Biochemist: An exposed phenylalanine sits in the middle of this site, on a helix of a cystatin domain from human kininogen-1. The binder is a nanobody.

The target sequence is CNDKDLFKAVDAALKKYNSQNQSNNQFVLYRITEATKTVGSDTFYSFKYEIKEGDCPVQSGKTWQDCEYKDAAKAATGECTATVGKRSSTKFSVATQTCQITPAE

The starting nanobody is QWQLVESGGGLVQAGGSLRLSCTASGFSLSKRLLGWYRQTAGNEREWVAFIFGKRFTEYADSVKGRFTISRDNAKNTVYLQMNSLKPEDTAVYYCAAFDLEDDYDDHWGQGTPVTVSS

Predicted starting complex, target first:
């Protein structure tokens, strides 16, 4: 996938998830699947993405881009579906998001 | 002053390998989407690879399995390892760094030519 606006949309979604989740650590992008772009009076991105628990505490001042994945045996994983609206070239607003988290073993 | 400087290009025989480097000065590559693009004469620039965060990578189908993008934030450098090179990989290769929150901070290198001879 070569659309940098898709990556802006995914970044907005994951940052919102990390700001609201109850986990001690931030989740980190693992994979993007099933992405579509809808262009009308507004532009929307609808996508599925996979996340893994990272090694950065939520209160560390870091964002998910700065984090490594936790060891696989200790890392929770997640599958998310999101729709994000493009408000401007730099402002993306998460319209909907649902994530299903699988805890670490 | 802000710059991205590519290096590592050159002439190589088909089947060979090259490693391209791109080092930033005057700004940090951290938190940016990093990419490699390539361009042949008379054509638009073609996307080759992205790295986002530390580990998320995507590749154009034409290079998947042969090229690997990586980053070293401590050296403020992004790399493209190119293996099993083919004559159709001949192009000028550009690195790019995209700020996801400010389009004015998108940065492009000046390019490094790569020629793959048969």
């Amino acid at each position: 996938c070569n659309d940098k606006d898709l990556f802006k949309a995914v970044d907005a979604a994951l940052k919102k998830y990390n700001s609201q989740n109850q986990s001690n650590n931030q989740f980190v992008l693992y994979r993007i699947t099933e992405a579509t772009k809808t262009v009308g009076s507004d532009t929307f991105y609808s996508f599925k993405y996979e996340i893994k628990e990272g090694d950065c505490p939520v209160q560390s001042g870091k964002t998910w881009q700065d984090c490594e994945y936790k060891d696989a045996a200790k890392a929770a994983t997640g599958e998310c579906t999101a729709t994000v609206g493009k408000r401007s070239s730099t402002k993306f607003s998460v319209a909907t998001q649902t994530c299903q988290i699988t805890p670490a073993e | 002053q802000w710059q991205l400087v590519e290096s590592g290009g050159g002439l190589v025989q088909a089947g060979g390998s090259l490693r391209l480097s791109c080092t930033a000065s005057g700004f940090s590559l951290s938190k940016r989407l990093l990419g490699w693009y390539r361009q042949t004469a008379g054509n638009e620039r073609e996307w080759v690879a992205f790295i986002f965060g530390k580990r998320f990578t995507e590749y154009a189908d034409s290079v998947k399995g042969r090229f690997t993008i990586s980053r070293d934030n401590a050296k403020n450098t992004v790399y493209l390892q190119m293996n099993s090179l083919k004559p159709e990989d001949t192009a000028v290769y550009y690195c790019a760094a995209f700020d996801l929150e400010d389009d004015y901070d998108d940065h492009w290198g000046q390019g490094t030519p790569v020629t793959v001879s048969s």

How do they meet?

Structural biologist: Every structure and outcome here is computed, and none comes from an assay. With each chain numbered sequentially, not by an antibody scheme, that residue is target Phe7. Binder Leu33, Phe50, Phe52 and Phe56 surround it, with salt bridges farther out.

Biochemist: Each round changes the parent sequence, the best design so far. In CDR1, Lys31 forms a salt bridge with target Asp66. Does K31R bind less well?

Structural biologist: No, it is predicted to bind better, and becomes the parent. Arginine keeps the bridge and also lies against target Gln65 and Asp66, though that may not be the whole explanation.

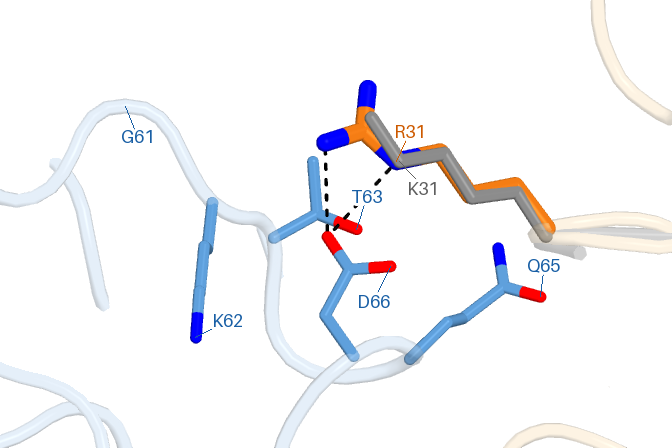
K31R, with the old side chain gray, the new one orange, and target residues including Gln65 and Asp66 blue. These views use one predicted model apiece and draw its polar contacts as dashes; the text follows the consensus of the predictions, so the two can differ.

Biochemist: R31E reverses the charge facing those two residues. Gain or loss?

Structural biologist: A predicted loss. Glu31 hydrogen-bonds to target Thr63 and Gln65, but repulsion from Asp66 probably outweighs that.

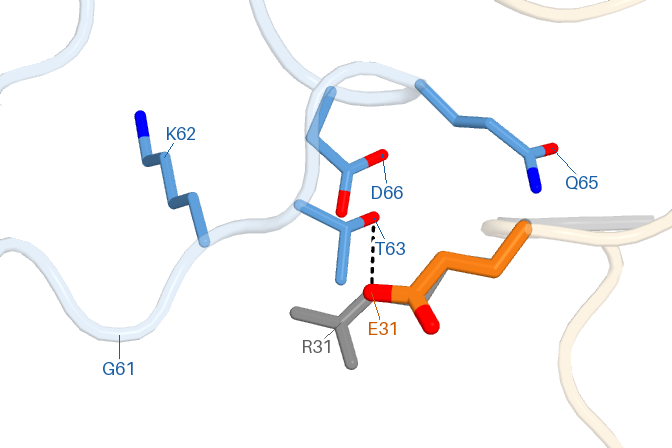
R31E beside target Thr63, Gln65 and Asp66.

Biochemist: In CDR2, Arg55 pairs with target Glu68 and rests on Tyr69. True or false: R55N strengthens binding.

Structural biologist: False; modelled binding weakens. Asparagine still reaches Tyr69, so the lost salt bridge is the likely cost.

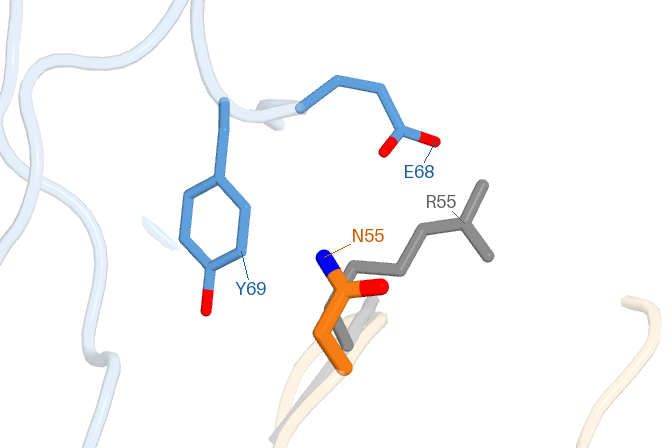
R55N beside target Glu68 and Tyr69.

Biochemist: In CDR3, Phe98 leans on target Lys4, while Glu101 bridges to target Lys15 near Asp11. True or false: F98M/E101S binds less tightly than the parent.

Structural biologist: True, as predicted. Met98 only grazes Lys4, and Ser101 has no lasting contact. Either loss could be responsible.

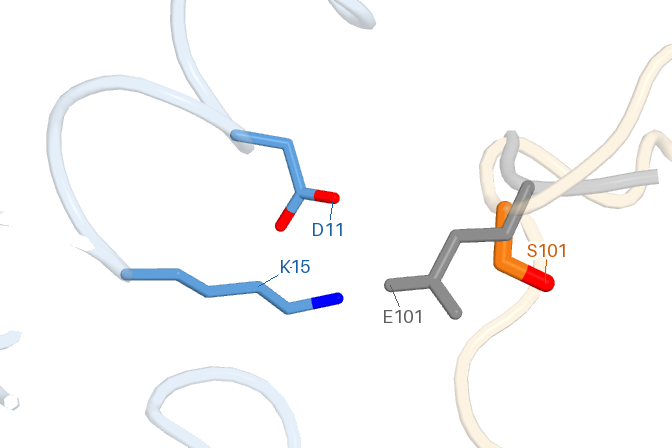
E101S beside target Asp11 and Lys15.

Biochemist: Back to binder Arg31, against target Gln65 and Asp66. Does R31H bind less well?

Structural biologist: No, about as well in the prediction, so arginine stays. Histidine touches target Thr63 and hydrogen-bonds to Asp66, suggesting that a salt bridge is optional here.

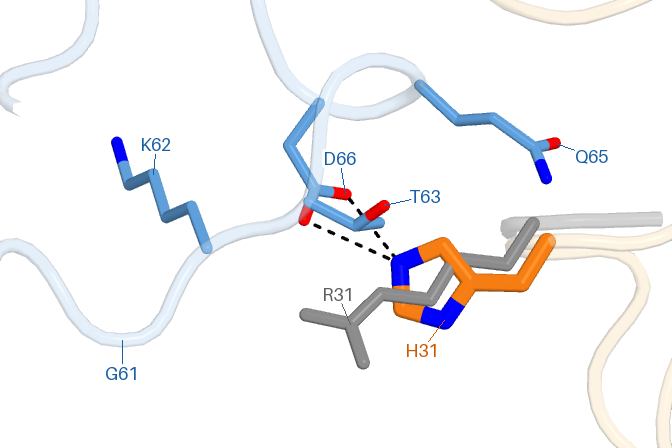
R31H beside target Thr63 and Asp66.

Biochemist: Binder Leu100 sits against target Lys8 and Asp11, and binder Asp106 pairs with target Lys4. Is L100Y/D106W a gain or a loss?

Structural biologist: A computed loss. Tyr100 keeps Lys8 and hydrogen-bonds to the Lys4 backbone but leaves Asp11, while Trp106 meets Lys4 without a charge to offer. Extra bulk or the missing bridge may hurt; the two changes can't be separated.

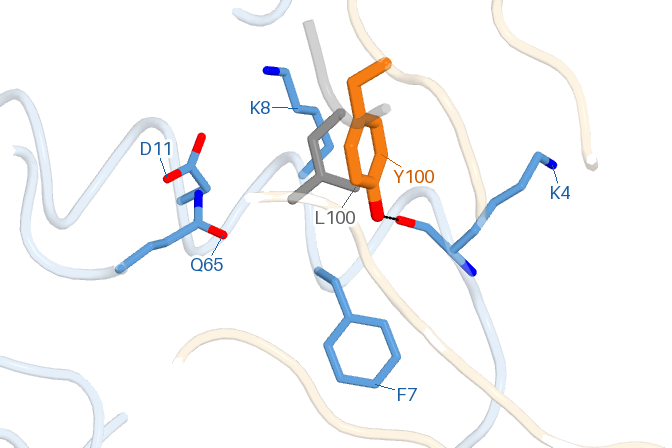
L100Y beside target Lys4, Lys8 and Asp11.

Biochemist: Phe52 in CDR2 touches target Phe7, Asp11, Leu29 and Trp64. True or false: F52M strengthens binding.

Structural biologist: True, predicted binding improves greatly, and F52M joins K31R in the parent. Methionine keeps just Phe7 and Trp64, while binder Glu58 now also reaches Phe7. Perhaps a flexible hydrophobic chain fits those aromatics better than a rigid ring does, although contacts alone don't explain so large a gain.

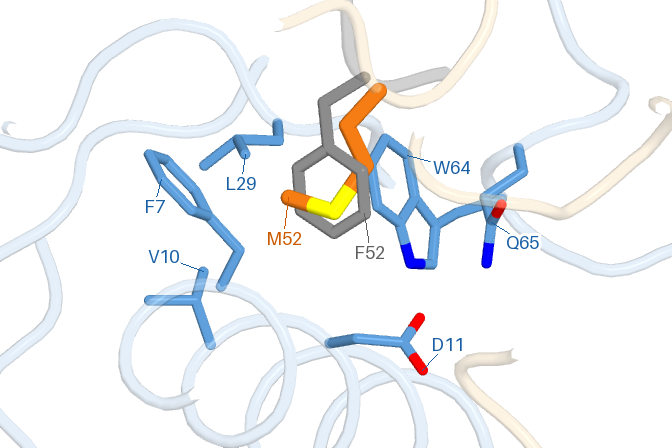
F52M among target Phe7, Asp11, Leu29 and Trp64.

Biochemist: Asp102 and Tyr104 in CDR3 only brush target Thr90. True or false: D102E/Y104E binds less tightly.

Structural biologist: False; computed binding is roughly equal, and the parent stands. Glu102 bridges to target Lys91, and Glu104 hydrogen-bonds to Ser89 and Thr90. Contacts with target Cys1, Asn2 and Tyr30 are lost, possibly cancelling the benefit.

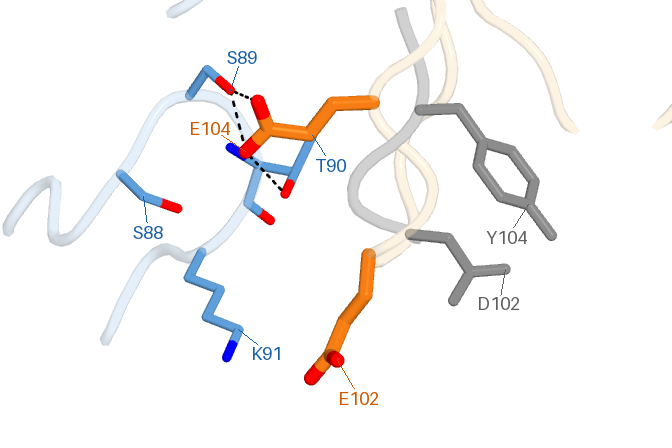
D102E/Y104E beside target Ser89, Thr90 and Lys91.

Biochemist: Glu58 in CDR2 lies against target Phe7. Does E58T bind less well than the parent?

Structural biologist: No, it is expected to bind about as well, and isn't kept. Threonine also touches Phe7, so that contact apparently needs no charge.

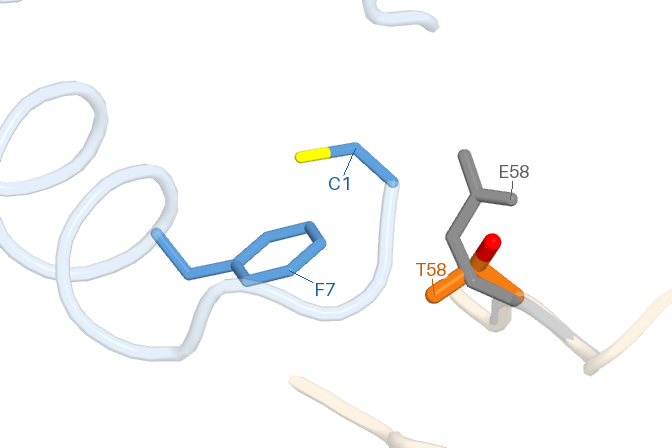
E58T beside target Cys1 and Phe7.

Biochemist: L100H alone replaces the leucine lying on target Lys8 and Asp11. Gain or loss, in your view?

Structural biologist: A large predicted loss. His100 finds no stable contact, and neighbouring Glu101 loses its bridge to target Lys15. Leucine probably fits against the carbon portions of those helix side chains in a way a polar ring cannot.

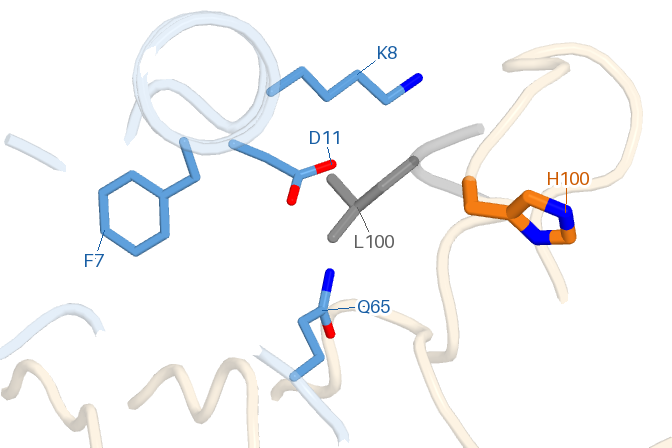
L100H beside target Phe7, Lys8 and Asp11.

Biochemist: Binder Asp102 hardly reaches target Thr90. True or false: D102E by itself strengthens binding.

Structural biologist: False; modelled binding is essentially unchanged, so aspartate stays. Glu102 gains a hydrogen bond to Thr90, but through its backbone, so the longer side chain seems to add little.

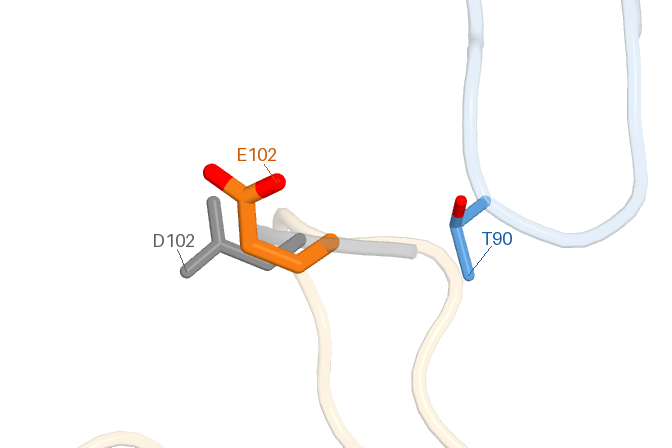
D102E beside target Thr90.

Biochemist: Binder Phe98 contacts target Lys4, and binder Asp103 now rests on target Thr90. True or false: F98Y/D103R binds less tightly.

Structural biologist: False; it is predicted to bind more tightly, and both changes enter the parent. Tyr98 stays on Lys4, while Arg103 has no consistent partner. Binder Asp102 gains a bridge to target Lys8, and binder Asp106 loses its bridge to Lys4. The benefit may be indirect, through a shift in CDR3.

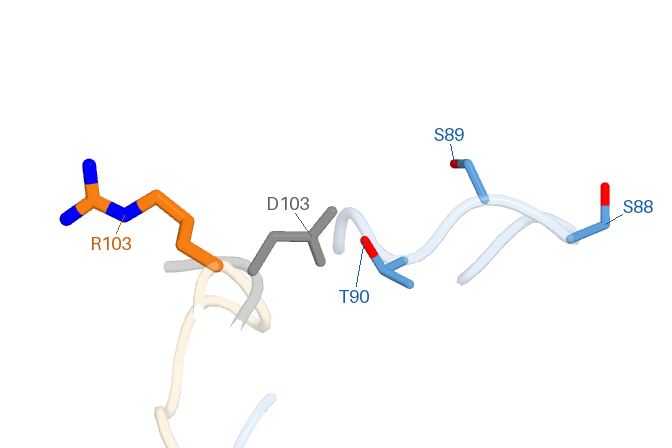
D103R beside target Ser88, Ser89 and Thr90.

Biochemist: Y98F removes the hydroxyl from the ring on target Lys4. Does that variant bind less well?

Structural biologist: No, predicted binding is about level, and the parent keeps tyrosine. Phenylalanine covers Lys4 too, and the Asp106 bridge returns. That points to D103R as the source of the previous gain.

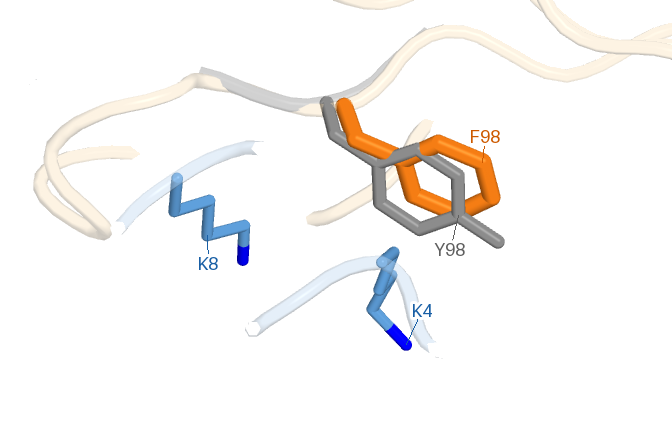
Y98F beside target Lys4 and Lys8.

Biochemist: Binder Arg31 still touches and bridges to target Asp66. Is R31S a gain or a loss?

Structural biologist: Seemingly neither in the prediction, so arginine remains. Serine merely skims target Thr63, Gln65 and Asp66, again suggesting the bridge is dispensable. Why arginine outdoes lysine is unclear from the contacts.

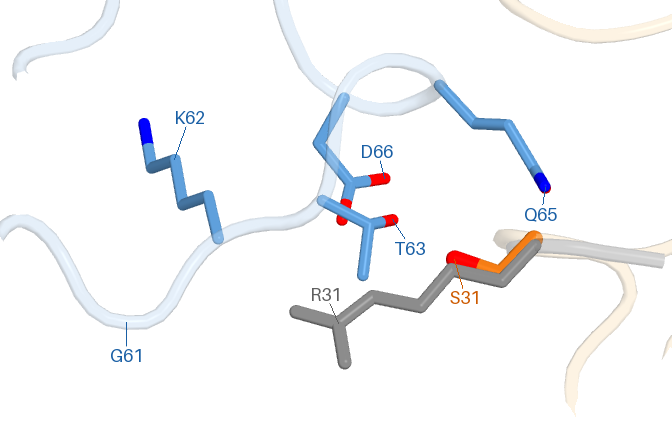
R31S beside target Thr63, Gln65 and Asp66.

Biochemist: Which design ranks highest overall?

Structural biologist: K31R/F52M/F98Y/D103R. Its interface is modelled with confidence, and it is predicted to bind far better than the start.

Its sequence is QWQLVESGGGLVQAGGSLRLSCTASGFSLSRRLLGWYRQTAGNEREWVAFIMGKRFTEYADSVKGRFTISRDNAKNTVYLQMNSLKPEDTAVYYCAAYDLEDRYDDHWGQGTPVTVSS

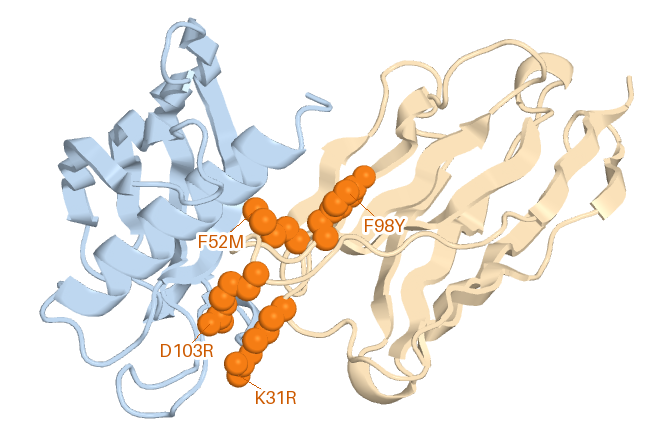
The whole final complex, target pale blue and binder pale orange, with side chains that differ from the start as orange spheres.

Biochemist: So what does this target want from a binder?

Structural biologist: The predictions favor hydrophobic cover for target Phe7, with methionine rather than phenylalanine at binder position 52. Binder Leu33, Phe50 and Phe56 complete that cover, though no round varies them. Along the target helix, they favor leucine at binder position 100 and, less certainly, an aromatic ring at 98 and glutamate at 101.

At the edges, they favor binder Arg55 opposite target Glu68, and arginine over aspartate at binder position 103, apparently for indirect reasons. Binder position 31 accepts arginine, histidine or serine. They disfavor an acid there beside target Asp66, asparagine at 55 and especially histidine at 100. Extra polar contacts with the target loop around Thr90 bring no predicted gain.